Sequence edits to a minibinder against a Planctomycetota STAS domain-containing protein

The target is a STAS domain-containing protein from Planctomycetota.

Target sequence: MANEFATLQLVQNGETTIVNFLDCENLDQINIAACREQITEIVQRNQTKTLSFEMSNVHLIPSGMLGLLASLRDIVSKIRILNPSDDVREVLEITKLNQIFDVRDEVVP

Starting binder, 72 residues: SKKEAIKKFAKEWIKFLSEISGDDDDDEIDEILENIEDAAELSDKDVFRKLLRFFSDNDSLKEIAEKIIEED

Folding the sequences together gives this model.
């Protein structure tokens, strides 16, 4: 296993790909480089056009992770943030990342 | 001063966002600065404590946010 801190679970395959961070609530523990590598493999395998991150369990996203998510616009057409907590939503609004990410509240299968 | 620290935070964040987004829209930069200044006018320390928690991995943003919280 090459991804010692990047733990993404694939929830939905396809052109709209959904992943989550399992039970990780604070994403400051995640290895950014490993996470990028895992995401790149998922996107290439699925030919992903919309990459969705289910975030109902997430309470904190550090600036490096926000930068990673934004940089994924280079390899997919749309970055979607599903079900962010009130704290995460407020930070996305203050920093204007809600203009870069498609923020939605949706039931995830 | 608190106002000067807030402006430094906004400028550092705008610099970071410009690097990750590749967007060079000057109007977007002004909007971000206004949002941060609006939060500071409400004197809401909770907003900057939240920003500190999220940006503690960026030494520059962390240091500025800490100064804003301390200069009450």

All structures here are predicted, and every verdict on binding is computed from their interfaces, not measured.

Candidate 1. Checked computationally, E31Y with K50Y looks like a major downgrade from the starting design, which serves as the first parent. In the parent, binder Glu31 in helix 2 forms a salt bridge with target Lys96. Binder Lys50 in helix 3 forms salt bridges with target Asp87 and Glu90 and rests against Val91. Tyrosine is uncharged and can replace neither pairing, and the variant cannot be placed reliably on the target. Lost charge complementarity is a plausible cause, though the effects of the two edits cannot be separated.

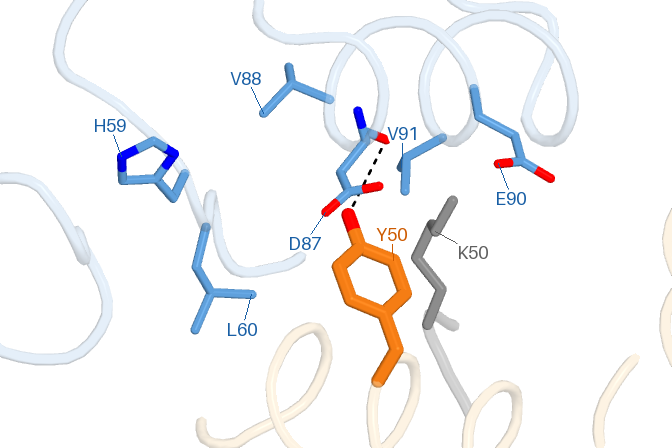
K50Y near target Asp87, Glu90 and Val91, with the old side chain in gray, the new one in orange and the target's residues in blue. Each close-up shows one of several predicted models, with close polar atoms joined by dashes; the discussion ignores those that don't recur across predictions.

Candidate 2. One would expect the N35D variant to bind the target much more tightly than the parent. Binder Asn35, in helix 2, only grazes target Glu93, Ile94 and Lys96, whereas Asp35 lies against Lys96 and hydrogen bonds to Gln99. A negative charge probably suits a site beside that lysine. Binder Ile36 also gains contact with target Thr95 and Lys96, and binder Phe48 with target Ile94. These gains appear to outweigh the loss of the salt bridge from binder Glu31 and of a backbone hydrogen bond between binder Phe54 and target Ser63. N35D is carried forward.

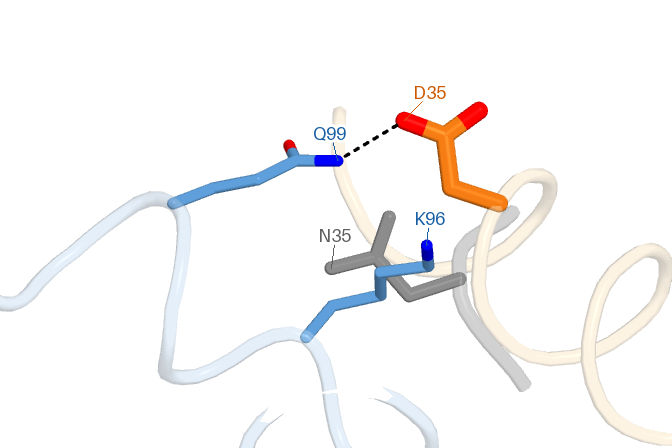
N35D with target Lys96 and Gln99, the old binder superimposed on the new pose.

Candidate 3. The edit F54V is made to the binder, and the predicted outcome is a steep decline in binding. Binder Phe54, in helix 3, covers a largely hydrophobic patch made of target Leu60, Ile61, Asp87, Val88 and Val91. With valine, the model finds no dependable binding arrangement. The shorter side chain presumably leaves much of the patch uncovered, and in this parent nothing appears to compensate. The parent is retained.

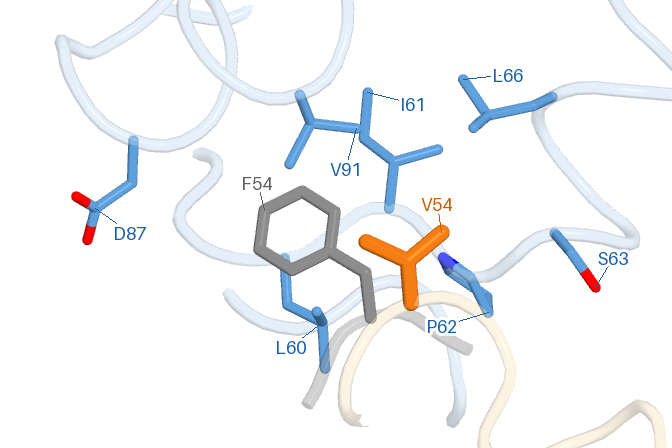
F54V among target Leu60, Ile61, Ser63, Asp87 and Val91.

Candidate 4. Predicted affinity for V47H with F48E is severely compromised. Binder Val47 and Phe48, neighbors in helix 3, both lean on target Ile94, and after the edits the binder's placement is too uncertain to assign contacts. A polar histidine and a charged glutamate are costly to bury against an isoleucine, which would explain the result. Either edit or both could be responsible.

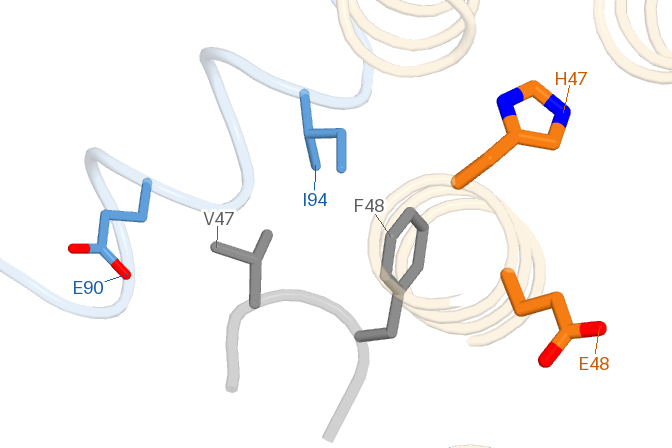
V47H and F48E near target Glu90 and Ile94, the variant superimposed on the parent's pose.

Candidate 5. With F16L and I36M on the binder, computed affinity decreases relative to the parent. In helix 1, binder Phe16 sits against target Ser63, while Leu16 only brushes Ser63 and Gly67. In helix 2, Met36 keeps the contact that Ile36 makes with target Thr95 but gives up Lys96. Binder Leu17 newly meets target Leu97 and binder Val47 meets target Glu90, but binder Phe48 leaves target Ile94. Looser packing at both edited sites may account for the decline, and neither edit is kept.

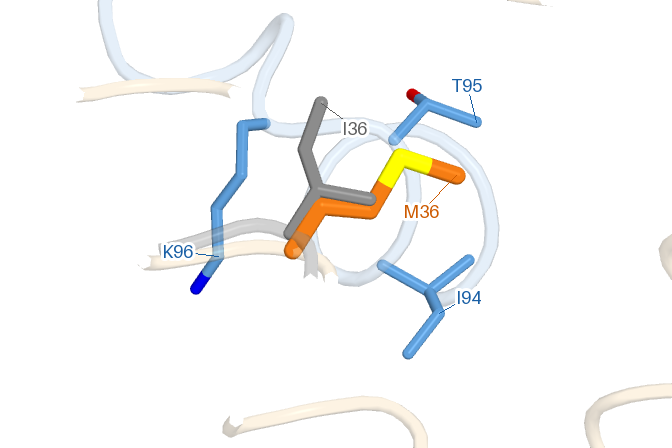
I36M beside target Ile94, Thr95 and Lys96.

Candidate 6. Modelled binding by the F54R variant trails far behind that of the parent. The contacts of binder Phe54 with the patch around target Leu60, Ile61, Val88 and Val91 give way to a complex that cannot be modelled with confidence. Although target Asp87 is nearby, arginine would bring a charge onto a mostly nonpolar surface, probably at a cost that pairing with the aspartate could not repay.

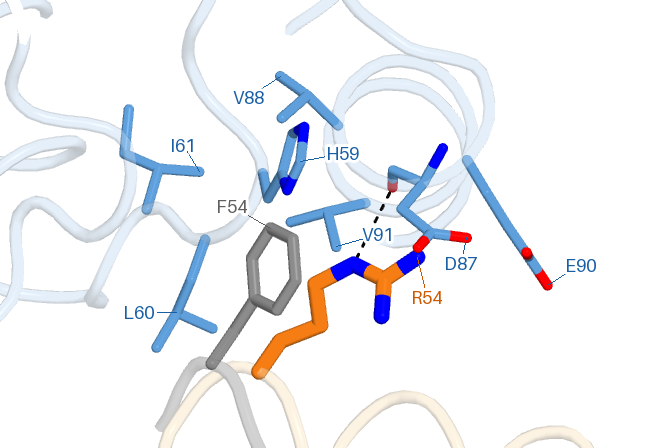
F54R with target Leu60, Ile61, Asp87, Val88 and Val91.

Candidate 7. In the computed comparison, F54A looks like a large step down. Binder Ala54 still touches target Val91 and gains a backbone hydrogen bond with Ser63, but the phenylalanine's contacts with Leu60, Ile61, Asp87 and Val88 are gone. Binder Asp57, in the following loop, also stops packing against target Pro62 and Ser63. A methyl group seems to supply too little nonpolar surface here, even with the added hydrogen bond.

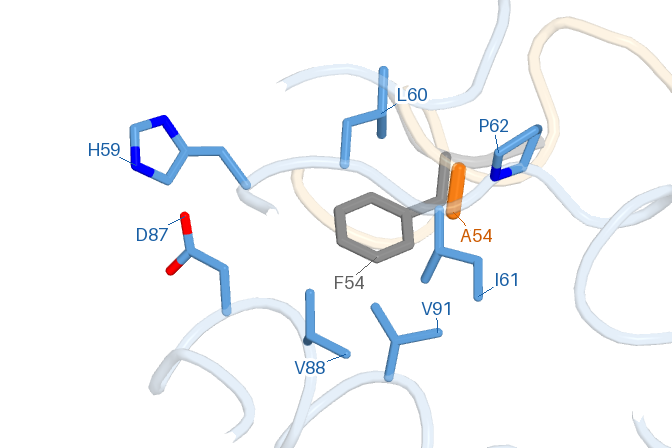
F54A with target Leu60, Ile61, Asp87, Val88 and Val91.

Candidate 8. The R53F variant would be expected to bind much more weakly than the parent. Binder Arg53, in helix 3, forms a salt bridge with target Asp87, and Phe53 exchanges it for contact with target Leu60. The new hydrophobic contact is apparently a poor substitute for a positive charge beside this acidic part of the target. Arg53 stays.

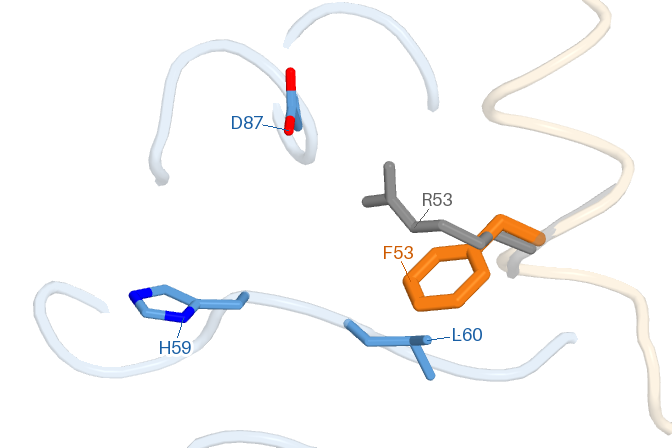
R53F near target His59, Leu60 and Asp87.

Candidate 9. The binder receives the edit I36V, and the predicted outcome is an improvement. Binder Val36 touches target Thr95 and Lys96, just as Ile36 does. Elsewhere, binder Val47 gains contact with target Glu90, while binder Lys50 loses its packing against that residue. These small shifts do not clearly explain the gain. Valine keeps the branched, nonpolar shape with one carbon fewer, which may let helix 2 settle more comfortably. The variant, carrying N35D and I36V, becomes the parent.

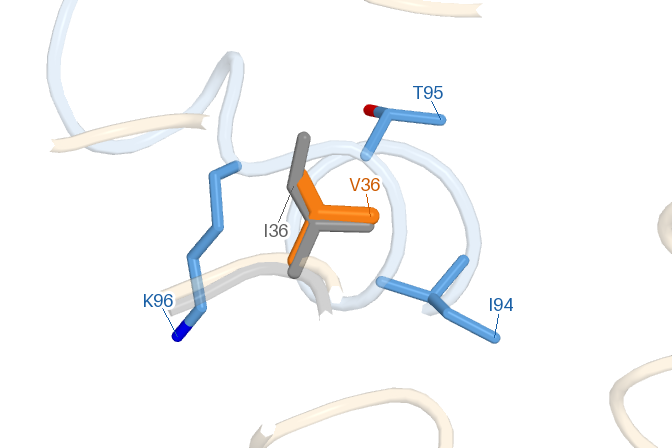
I36V beside target Ile94, Thr95 and Lys96.

Candidate 10. For A39N, the computed affinity is heavily compromised. Binder Ala39, in helix 2, sits against target Ile94, and the asparagine variant yields no trustworthy model of the complex. Asparagine is larger, more polar and less favorable in a helix than alanine, and any of these properties could disturb a close nonpolar contact. The edit is dropped.

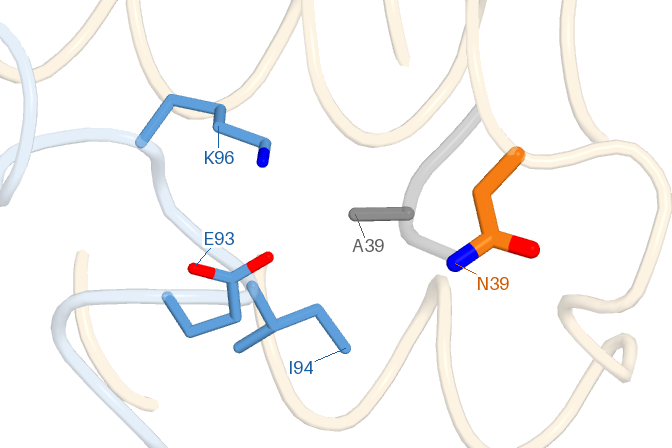
A39N near target Glu93, Ile94 and Lys96, the variant superimposed on the parent's pose.

Candidate 11. With F54M on the binder, predicted affinity falls below the parent's. Binder Met54 keeps contact with target Leu60, Val88 and Val91 and adds a backbone hydrogen bond with Ser63. It no longer reaches Ile61 or Asp87, and the salt bridge from binder Arg53 to target Asp87 is lost. A long nonpolar side chain seems to replace the ring only in part, so the parent keeps Phe54.

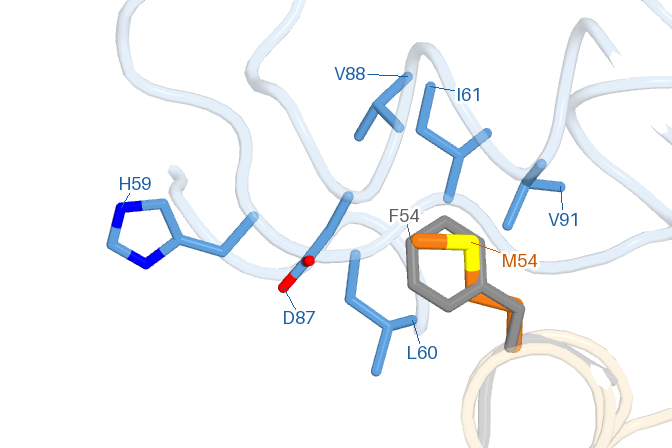
F54M with target Leu60, Ile61, Asp87, Val88 and Val91.

Candidate 12. Computed binding by the A40F variant trails that of the parent. Binder Ala40, in helix 2, is at the edge of contact with target Ile94, and Phe40 engages it directly. Binder Ile32 also reaches target Gln99. In helix 3, however, binder Phe48 loses target Ile94 and binder Val47 loses target Glu90. The added ring may displace existing packing instead of filling an empty space.

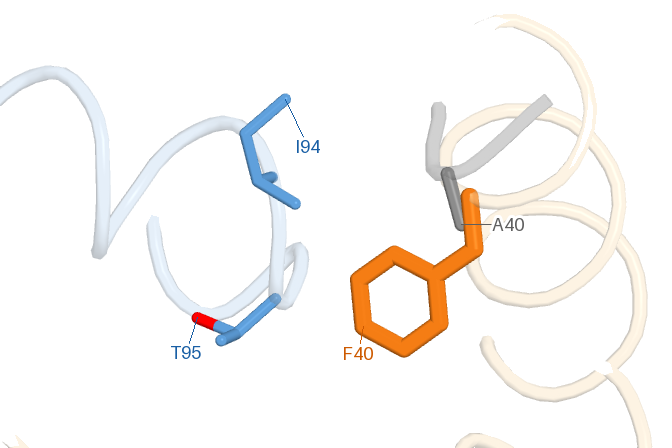
A40F beside target Ile94 and Thr95.

Candidate 13. Assessed by prediction, A39L looks like a substantial downgrade. Binder Ala39 touches only target Ile94, while Leu39 extends to Glu93 and Lys96 as well. Yet binder Val47 and Phe48 lose their respective contacts with target Glu90 and Ile94, and a salt bridge between binder Asp26 and target Arg73 disappears. Since polar asparagine and nonpolar leucine both fare badly here, size is the likely problem: a larger side chain may wedge the surfaces apart.

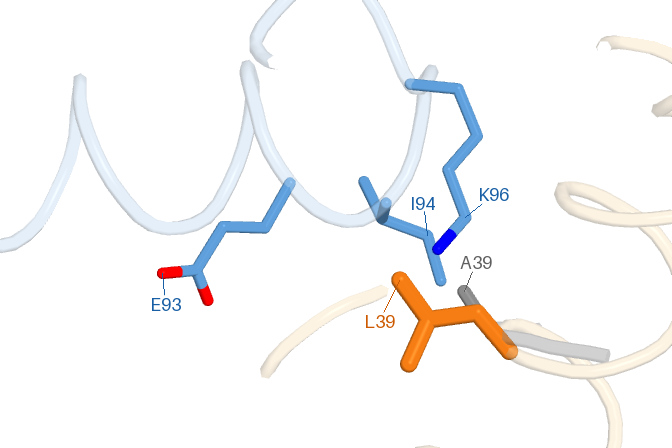
A39L with target Glu93, Ile94 and Lys96.

Candidate 14. One would expect the variant with L17V and V47I to bind far more weakly than the parent. Binder Leu17, in helix 1, lightly touches target Gly67, Ala70 and Leu97, and Val17 makes no persistent contact. Binder Ile47 keeps the valine's contacts with target Glu90 and Ile94 and adds Val91. The salt bridge from binder Asp26 to target Arg73 is lost. These changes do not readily explain so large a drop, and it cannot be assigned to one edit.

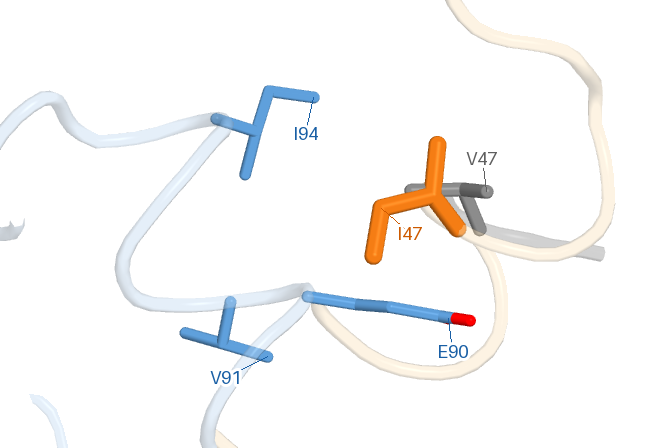
V47I with target Glu90, Val91 and Ile94.

Candidate 15. The edit I32Q is introduced, and the modelled outcome is a decline. Binder Ile32, in helix 2, lies against target Lys96, while Gln32 has no lasting contact with the target. Binder Ala40 gains target Ile94 and binder Phe54 regains its backbone hydrogen bond with target Ser63, but the binder's Asp26 loses target Arg73 and its Val47 loses target Glu90. The hydrocarbon portion of a lysine offers a nonpolar surface, which isoleucine probably matches better than glutamine does.

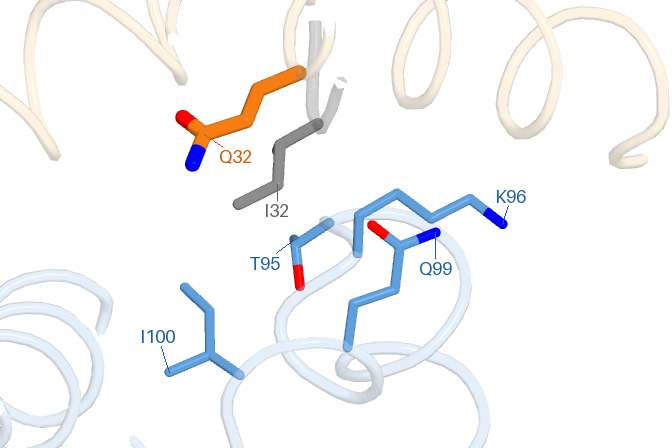
I32Q near target Thr95, Lys96, Gln99 and Ile100.

Candidate 16. Predicted affinity for R53V is strongly compromised. Valine cannot form the salt bridge that binder Arg53 makes with target Asp87, and no convincing bound arrangement emerges. Together with R53F, this suggests that the position prefers a long, positively charged side chain to a hydrophobic one. Valine's weaker tendency to form a helix may add to the cost.

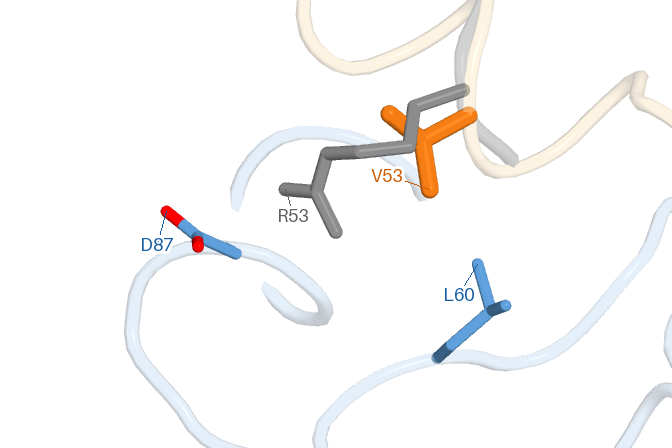
R53V near target Leu60 and Asp87.

Candidate 17. With F16V on the binder, modelled affinity is lower than the parent's. Binder Phe16 rests on target Ser63, whereas Val16 has no consistent contact. The target helix here presents small residues, Ser63, Gly64 and Gly67, so a large side chain is probably needed to span the gap. The weakened contact of Leu16 in candidate 5 fits this reading.

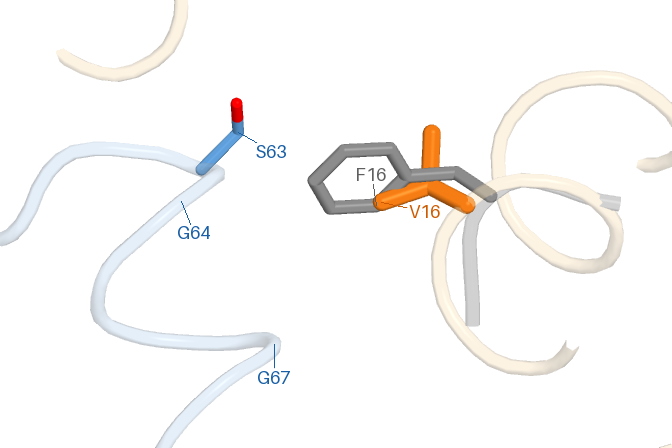
F16V facing target Ser63, Gly64 and Gly67.

Candidate 18. Predicted binding by the variant with I20L and F54V surpasses that of the parent. Binder Leu20, in helix 1, touches target Gly67 as Ile20 does. Binder Val54 keeps target Val91 but exchanges Leu60, Ile61, Asp87 and Val88 for Pro62 and Ser63, forming a backbone hydrogen bond with the serine. The binder's Phe16 gains target Gly67, its Ile32 gains target Gln99, and its Gly22 backbone hydrogen bonds to target Asp74. Binder Arg53 loses its salt bridge with target Asp87, and binder Asp57 its packing against target Pro62 and Ser63. The pattern suggests that the binder reseats slightly, with helix 1 more engaged. F54V alone fares very poorly in candidate 3, so its effect appears to depend on context. That earlier variant lacks both I20L and I36V, and I20L is never tested alone, so no single edit can be credited. Both edits are kept.

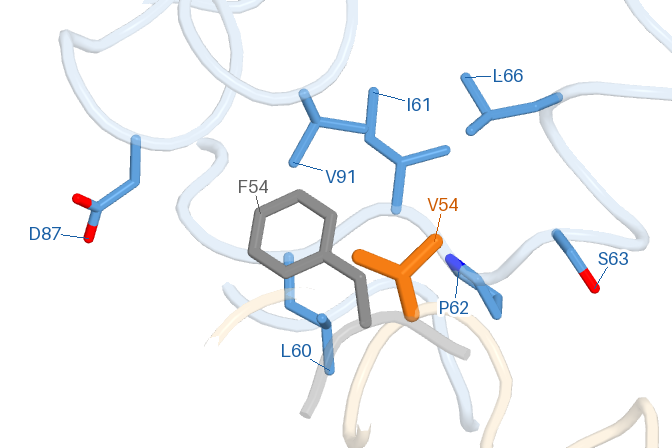
F54V among target Leu60, Ile61, Pro62, Ser63 and Val91.

Candidate 18 is the best design overall. It carries I20L, N35D, I36V and F54V, its interface is modelled with confidence, and it is predicted to bind far better than the starting design.

Final binder: SKKEAIKKFAKEWIKFLSELSGDDDDDEIDEILEDVEDAAELSDKDVFRKLLRVFSDNDSLKEIAEKIIEED

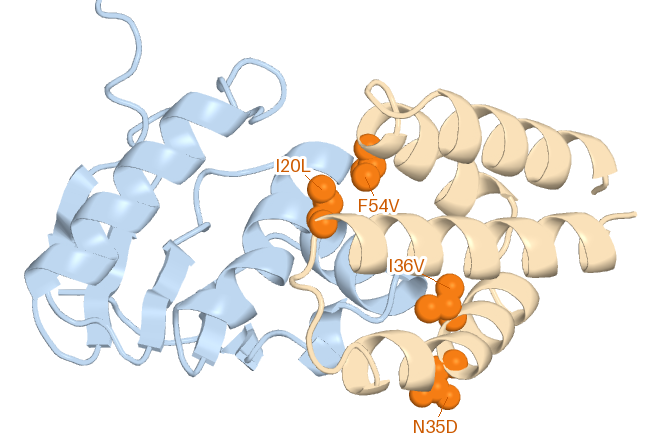
The whole final complex, with the target in pale blue, the binder in pale orange and the side chains that differ from the start as orange spheres.

The predictions favor a binder that covers the target's Val91, Ile94, Thr95 and Leu97 with closely fitted nonpolar side chains. Binder Ala39, Val47, Phe48 and Leu51 surround target Ile94. Binder Trp13, never edited, lies against target Leu66, Thr95 and Leu97 and hydrogen bonds to the Thr95 backbone. Across from target Ser63 and Gly67, a large residue such as phenylalanine is favored at binder position 16, with Leu20 alongside, while binder Asp57 hydrogen bonds to target Ser63 and the Gly64 backbone. Around target Lys96 and Gln99, the models prefer aspartate at binder position 35, valine at 36 and a nonpolar residue at 32.

Positive charge at binder positions 50 and 53 appears to suit the acidic patch of target Asp87 and Glu90, although only Lys50 keeps its salt bridges in the final model. Binder position 54 favors a nonpolar side chain: phenylalanine leads every single replacement tried, and valine succeeds only in the company of Leu20 and Val36. The predictions argue against added bulk at binder positions 39 and 40, polar or charged groups facing target Ile94, arginine or alanine at binder position 54, and hydrophobic replacements for binder Arg53.